The target is a 3-hydroxyacyl-CoA dehydrogenase family protein from Alphaproteobacteria.

Target sequence: MATAPEIDAAIIHGLALRLPILGVFAKADFTGLALSQAILSNKSYAPPPVRGRSDVLDKLVADGRTGVLAGAGYYDWPQEPAALFEARDRRLIALKQAMREIGTMAGLERDA

Starting minibinder: SMTPEEEFVLKTADAVLDLVLIGDMSPRKALAYFDYLARKYSGNKRARRMIREYKAIVRYLAQ

This is the structural model for those sequences.
Amino acid sequence: MATAPEIDAAIIHGLALRLPILGVFAKADFTGLALSQAILSNKSYAPPPVRGRSDVLDKLVADGRTGVLAGAGYYDWPQEPAALFEARDRRLIALKQAMREIGTMAGLERDA
Amino acid sequence: SMTPEEEFVLKTADAVLDLVLIGDMSPRKALAYFDYLARKYSGNKRARRMIREYKAIVRYLAQ
């Protein structure tokens, strides 16, 4: 079972950094659609049953680990909440500025 | 530094993710496909790590 840090790292490095550049359909075009089709037609597997609840989330909340304002959630947040929100905002502004300069491969830029 | 087998696994896992993002493959089916890949390439530690990371992404998207 993947941990919260493993999920966040996988999202950041395996998906999120590509979405501003490519979006979803351009990303698929760079991967190759013939491979995607072959995967869909593969009959060597069967899907599992649907799942309903998160035991991890239930335990975190029961333990008082409700996020940044509580000083802990999936992660420990030992800094003051106000400083954490300010640091988050500063990083988001820098990323938005960088993304304006980079642009998108398929010409899907938006006016600011 | 990746072997051809590892490159194929990475490209395949990325294509499964594309299918989920586009809506052509349910997350549940994608997770089963990743389990199939993990069994097929069970002797390759780097392949297993890459598959585990893509499973984490799709599992997150499925909530």

All structures and binding effects described here were computed, and none has been tested experimentally.

## Round 1: Leu19Tyr and Ile22Leu

Together, Leu19Tyr and Ile22Leu were predicted to loosen the binder's hold on the target. In the baseline (the best design so far), Leu19 on the binder's first helix sat against the target's Ser36, Ile39 and Leu40, while Ile22 met the target's Val24 and Phe25. The variant could not be placed reliably. Tyrosine's bulk or leucine's different branching may have spoiled the fit, and the pair was dropped.

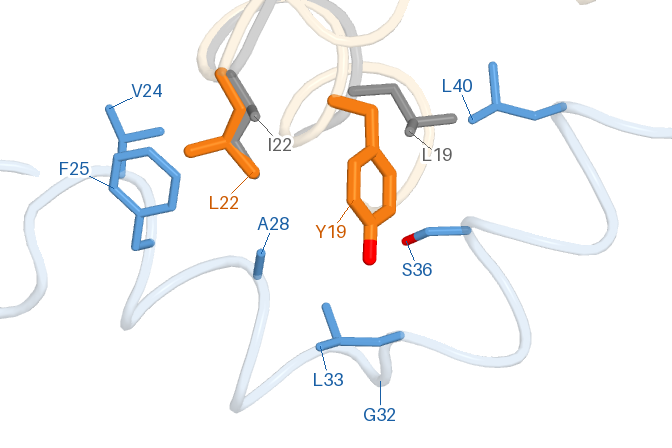
Leu19Tyr and Ile22Leu laid onto the earlier pose near the target's Val24, Phe25, Ser36 and Leu40, with old side chains gray, new ones orange and target residues blue. Here and below, any dashes link polar atoms that lie close in one sampled model; the text counts only contacts that most of the models share.

## Round 2: Lys11Glu and Ala15Asp

The variant carrying Lys11Glu and Ala15Asp was predicted to bind less avidly than the baseline. Both original residues, on the first helix, had touched the target's Leu35, and Lys11 also reached its Thr31. No dependable bound structure emerged. Acidic groups beside a leucine could be costly to strip of water, though neither edit can be blamed individually. Both were discarded.

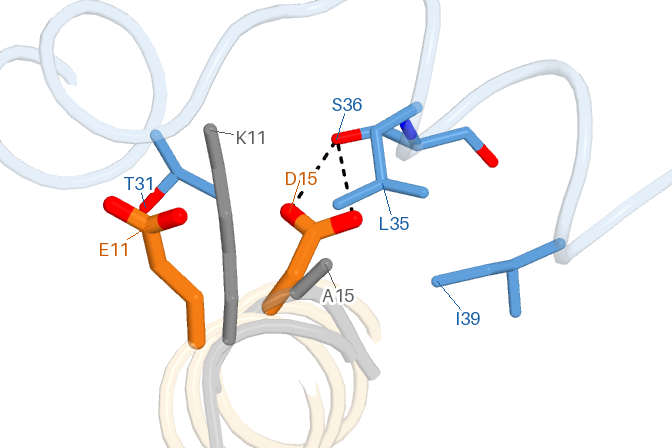
Lys11Glu and Ala15Asp with the target's Thr31, Leu35, Ser36 and Ile39.

## Round 3: Asp14Glu and Asp18Asn

Asp14Glu with Asp18Asn was predicted to strengthen binding. On the first helix, Glu14 kept the aspartate's salt bridges to the target's Arg18 and Lys27, and its longer chain also lay against Arg18. Asn18 gave up a salt bridge to the target's Lys27 and a hydrogen bond to its Thr31, but hydrogen-bonded to the backbone of its Val24.

Elsewhere, the binder's Lys29 and Tyr54 gained hydrogen bonds to the target backbone at Leu40 and Gly14, respectively, while the binder's Ile57 lost touch with the target's Gly14 and Leu15. The binder may have settled into a better seat, but the credit cannot be divided between the edits. Both entered the baseline.

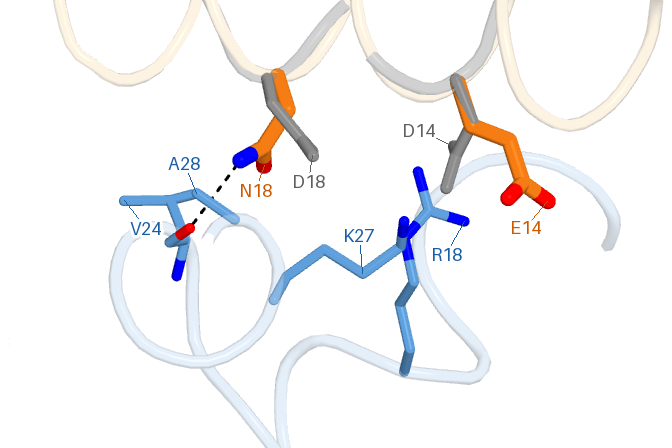
Asp14Glu and Asp18Asn, with the old binder laid onto the new pose, beside the target's Arg18, Val24, Lys27 and Ala28.

## Round 4: Ile22Met and Met25Leu

Ile22Met and Met25Leu were expected to make a looser binder. Ile22 had rested on the target's Val24 and Phe25, and Met25, in the loop after the first helix, on its Ile39 and Leu40. The variant's position on the target was uncertain. Both replacements were still hydrophobic, which suggests that shape mattered at one or both sites. The baseline stood.

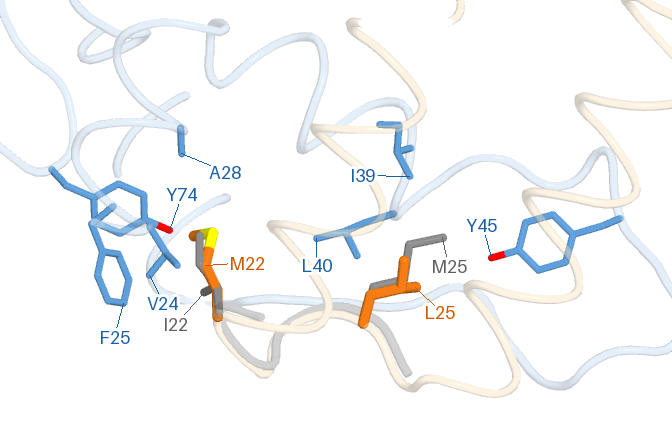
Ile22Met and Met25Leu near the target's Val24, Phe25, Ile39 and Leu40.

## Round 5: Lys29Glu

Next to the baseline, the Lys29Glu variant was predicted to bind far better. Lys29, on the binder's second helix, had touched the target's Pro47 and hydrogen-bonded to the backbone of its Leu40. Glu29 instead lay along the target's Pro48 and Arg51 and hydrogen-bonded to the backbone of its Gly52. The binder's Ile57 also recovered its lost contacts. A negative charge presumably suited this arginine-bearing loop much better than a positive one. The edit was carried forward.

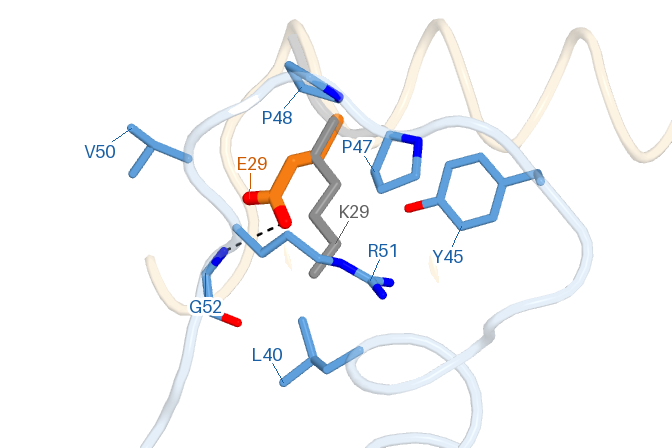
Lys29Glu with the target's Leu40, Pro47, Pro48, Arg51 and Gly52.

## Round 6: Tyr33Lys

With Tyr33Lys, the predicted affinity fell sharply. Tyr33, on the second helix, had nestled among the target's Ile39, Asn42 and Tyr45 and hydrogen-bonded to Asn42. With lysine there, no convincing complex formed. A flexible, charged chain probably could not stand in for a broad ring with a polar tip, and Tyr33 stayed.

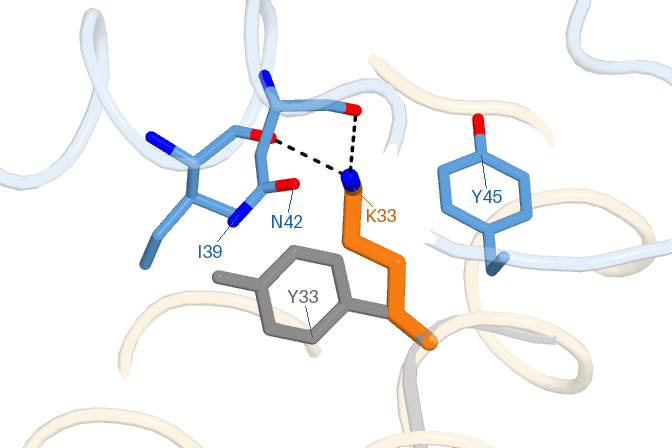
Tyr33Lys beside the target's Ile39, Asn42 and Tyr45.

## Round 7: Met25Glu

Met25Glu was expected to hold the target much more weakly. The binder's Met25 had spanned the target's Ile39 and Leu40, whereas glutamate reached only Leu40. The binder's Tyr54 and Ile57 also came away from the target's Gly14. A charge on this hydrophobic patch seems to have disturbed the interface well beyond the loop, and the edit was rejected.

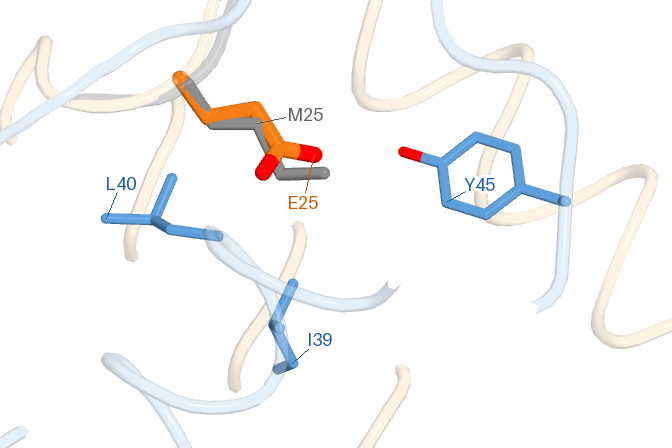
Met25Glu with the target's Ile39, Leu40 and Tyr45.

## Round 8: Ser26Pro

The Ser26Pro variant was predicted to bind more avidly than the baseline. Ser26, in the same binder loop as Met25, had no lasting contact with the target. Proline settled against the target's Arg51 and Gly52. Its compact ring added contact surface and may also have stiffened the loop in a useful shape. Pro26 joined the baseline.

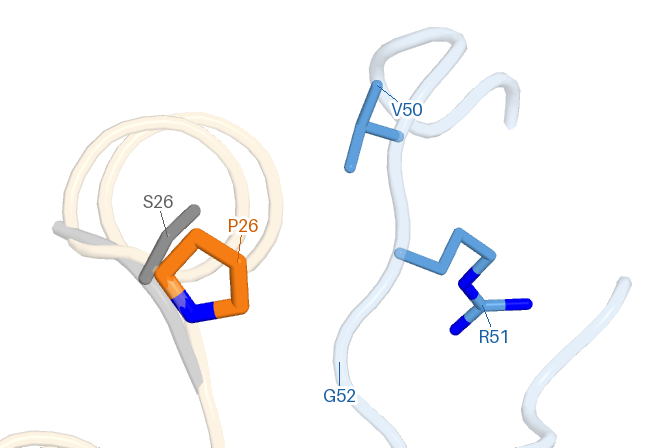
Ser26Pro next to the target's Val50, Arg51 and Gly52.

## Round 9: Lys11Arg

Lys11Arg was predicted to leave binding about the same. Like the binder's lysine, arginine hydrogen-bonded to the backbone of the target's Thr31 and leaned on its Leu35, although it no longer nestled against Thr31. Either long, basic side chain apparently could do the job. Lys11 was retained.

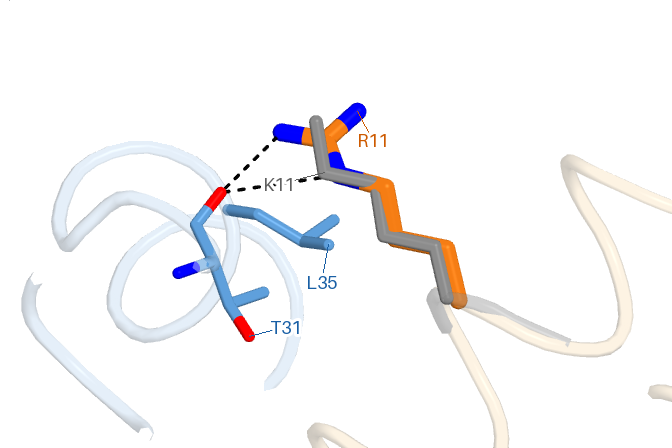
Lys11Arg with the target's Thr31 and Leu35.

## Round 10: Leu19Thr and Tyr33Ile

As modeled, Leu19Thr and Tyr33Ile made a much looser binder. The binder's Leu19 and Tyr33 had both contacted the target's Ile39, and Tyr33 supplied the hydrogen bond to its Asn42. The variant had no trustworthy placement. These smaller, branched side chains may have left the area around Ile39 poorly covered, though their separate effects are unknown. Neither was kept.

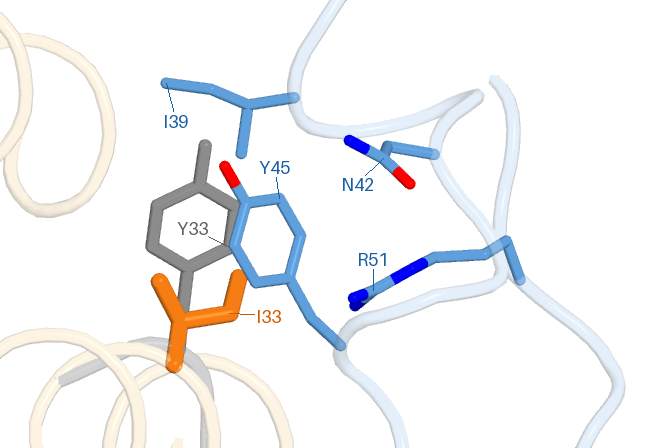
Tyr33Ile near the target's Ile39, Asn42, Tyr45 and Arg51.

## Round 11: Ser42Gly

Next to the baseline, the Ser42Gly variant bound about equally well in the prediction. This position lay in the loop after the binder's second helix, where neither serine nor glycine made steady contact with the target. There was little to gain or lose at the interface, and Ser42 remained.

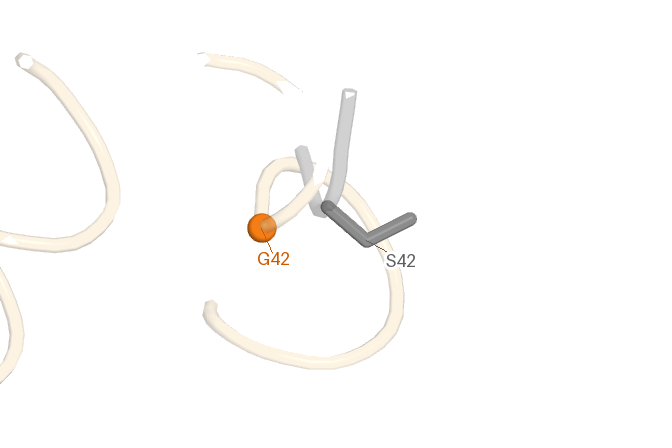
Ser42Gly, with no target residue close enough to be drawn.

## Round 12: Thr12Ser

With Thr12Ser, the computed affinity stayed roughly where it was. Thr12, on the first helix, only grazed the target's Leu35 and Ile39, and serine did likewise. The binder's Leu17 and Met25 lost contact with the target's Leu15 and Ile39, respectively, at no evident cost. Threonine's methyl group seemed dispensable, but the baseline was left alone.

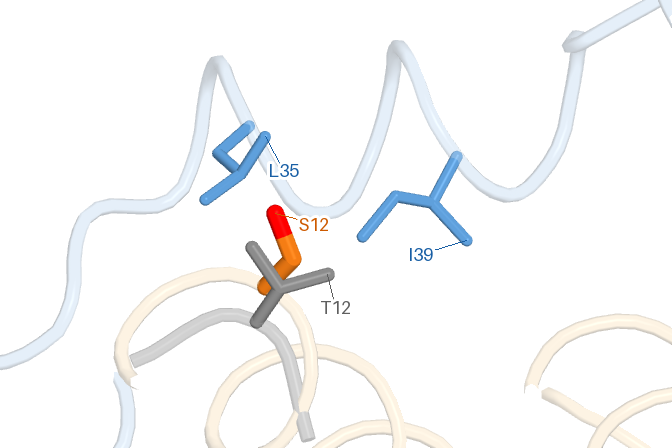
Thr12Ser beside the target's Leu35 and Ile39.

## Round 13: Tyr36Phe

Tyr36Phe was expected to hold the target about as tightly as before. On the binder's second helix, phenylalanine rested against the target's Ser44 and Tyr45 just as tyrosine had. The ring appeared to do the work, with little help from the hydroxyl. With nothing gained, Tyr36 stayed.

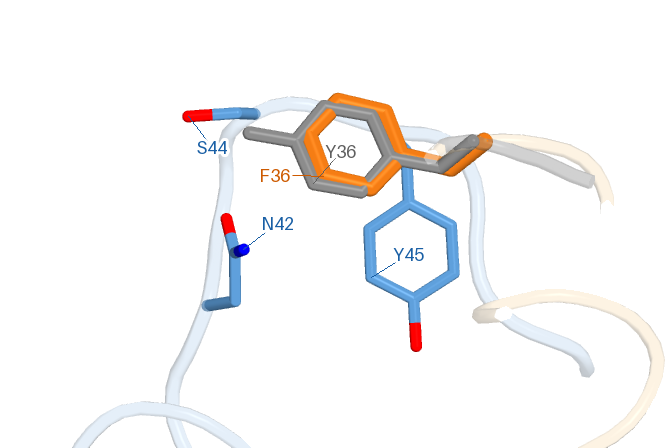
Tyr36Phe with the target's Asn42, Ser44 and Tyr45.

## Round 14: Leu17Asp

The Leu17Asp variant was expected to bind about as well as the baseline. Leu17, on the first helix, had touched the target's Leu15, while aspartate formed a salt bridge with the target's Lys27. The new ion pair may have offset the lost hydrophobic contact. The edit was not adopted.

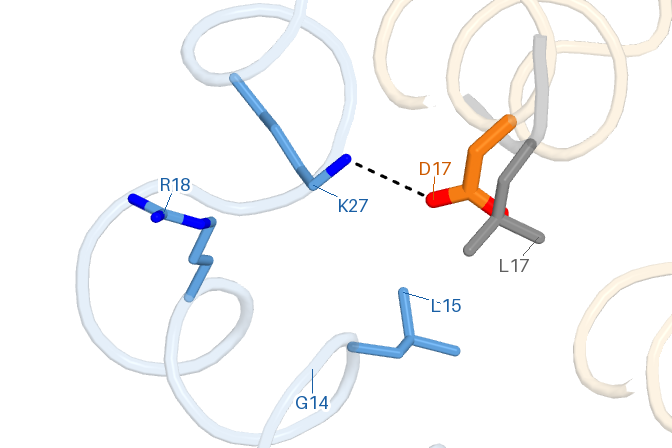
Leu17Asp among the target's Gly14, Leu15, Arg18 and Lys27.

## Round 15: Pro26Tyr

Pro26Tyr was predicted to weaken binding. Tyrosine kept proline's contacts with the target's Arg51 and Gly52 and also reached its Val50. On the binder's third helix, however, Ile57 lost the target's Gly14 and Tyr60 lost its Ile11. A bulkier residue in a less constrained loop may have shifted the binder, outweighing the local gain. Pro26 was retained.

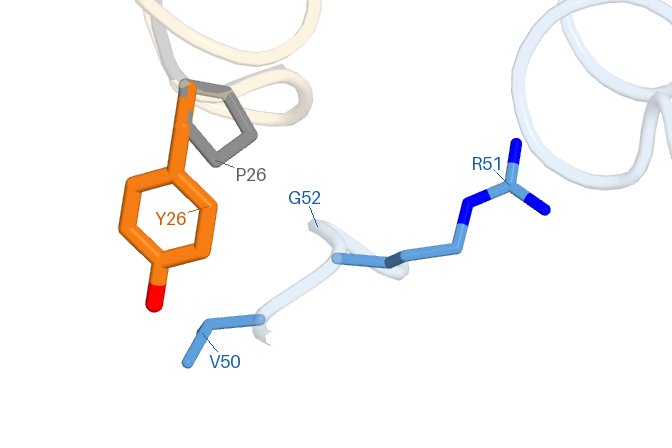
Pro26Tyr against the target's Val50, Arg51 and Gly52.

## Round 16: Glu14Gln and Tyr36Leu

Glu14Gln and Tyr36Leu were expected to make a far looser binder. The binder's Glu14 had formed a salt bridge with the target's Lys27, whereas neutral glutamine merely brushed Lys27 and the neighboring Arg18. The binder's Leu36 still touched the target's Tyr45 but no longer its Ser44. A new hydrogen bond from the binder's Glu29 to Tyr45 evidently did not compensate. The missing charge, the missing ring or both could be responsible, and the pair was dropped.

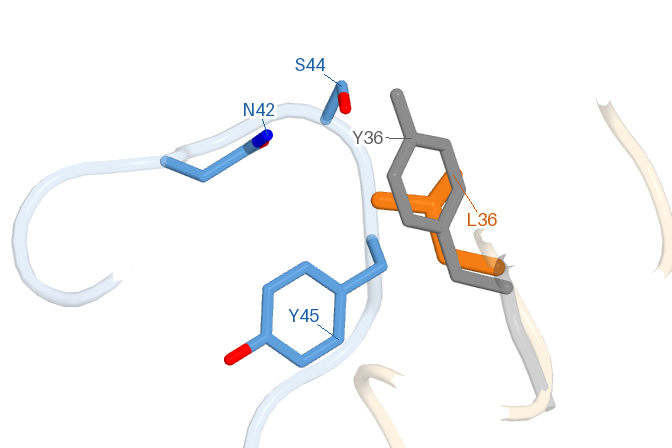
Tyr36Leu near the target's Asn42, Ser44 and Tyr45.

## Round 17: Val16Glu

Next to the baseline, the Val16Glu variant was predicted to bind far worse. Valine and glutamate at this first-helix position both touched the target's Ile39, so the contacts alone did not explain the drop. Burying a charge against a hydrophobic side chain is a plausible cause. Val16 stayed.

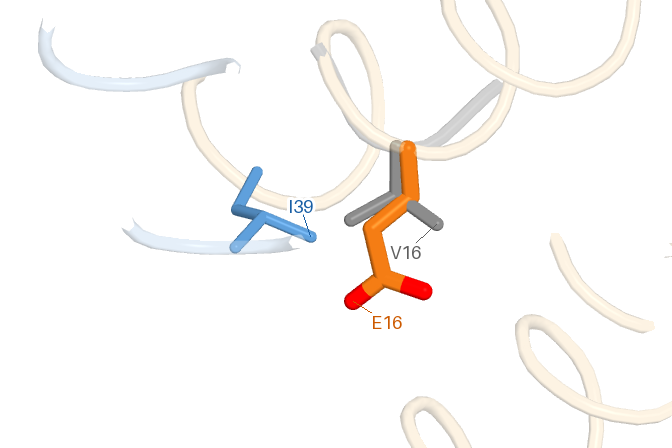
Val16Glu beside the target's Ile39.

## The final design

The best design was the baseline set in round 8, carrying Asp14Glu, Asp18Asn, Ser26Pro and Lys29Glu. It was predicted to bind far better than the starting minibinder, with a confidently modeled interface.

Final sequence: SMTPEEEFVLKTAEAVLNLVLIGDMPPREALAYFDYLARKYSGNKRARRMIREYKAIVRYLAQ

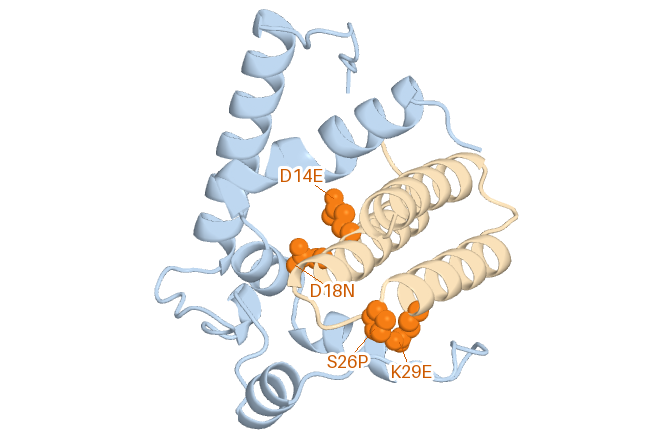
The whole final complex, with the target pale blue, the binder pale orange and the side chains that differ from the start shown as orange spheres.

## What this target wants from a binder

The predictions favor hydrophobic cover for the target's Ile39 and Leu40, supplied by the binder's Val16, Leu19 and Met25. The binder's Tyr33 adds a ring against the same Ile39 and a hydrogen bond to the target's Asn42. Binder position 36 accepts either tyrosine or phenylalanine against the target's Tyr45. The binder's Ile22 covers the target's Val24 and Phe25, though it and Leu19 were only edited alongside other residues.

Acidic side chains are favored where the target offers a basic partner. In the final model, the binder's Glu29 forms a salt bridge with the target's Arg51, and the binder's Glu14 with its Lys27. Glu14 was introduced together with Asn18, which hydrogen-bonds to the target's Arg18 and the backbone of its Val24. Compact proline is preferred at binder position 26, while lysine or arginine serves at 11 and positions 12, 17 and 42 show some tolerance. The binder's Tyr54, Ile57 and Tyr60, never edited, complete the interface along the target's helix from Ile7 to Leu15.

The predictions argue against placing charge on the hydrophobic patch from binder positions 16 or 25, giving up the ring at 33, using lysine at 29 near the target's Arg51, or crowding position 26 with tyrosine.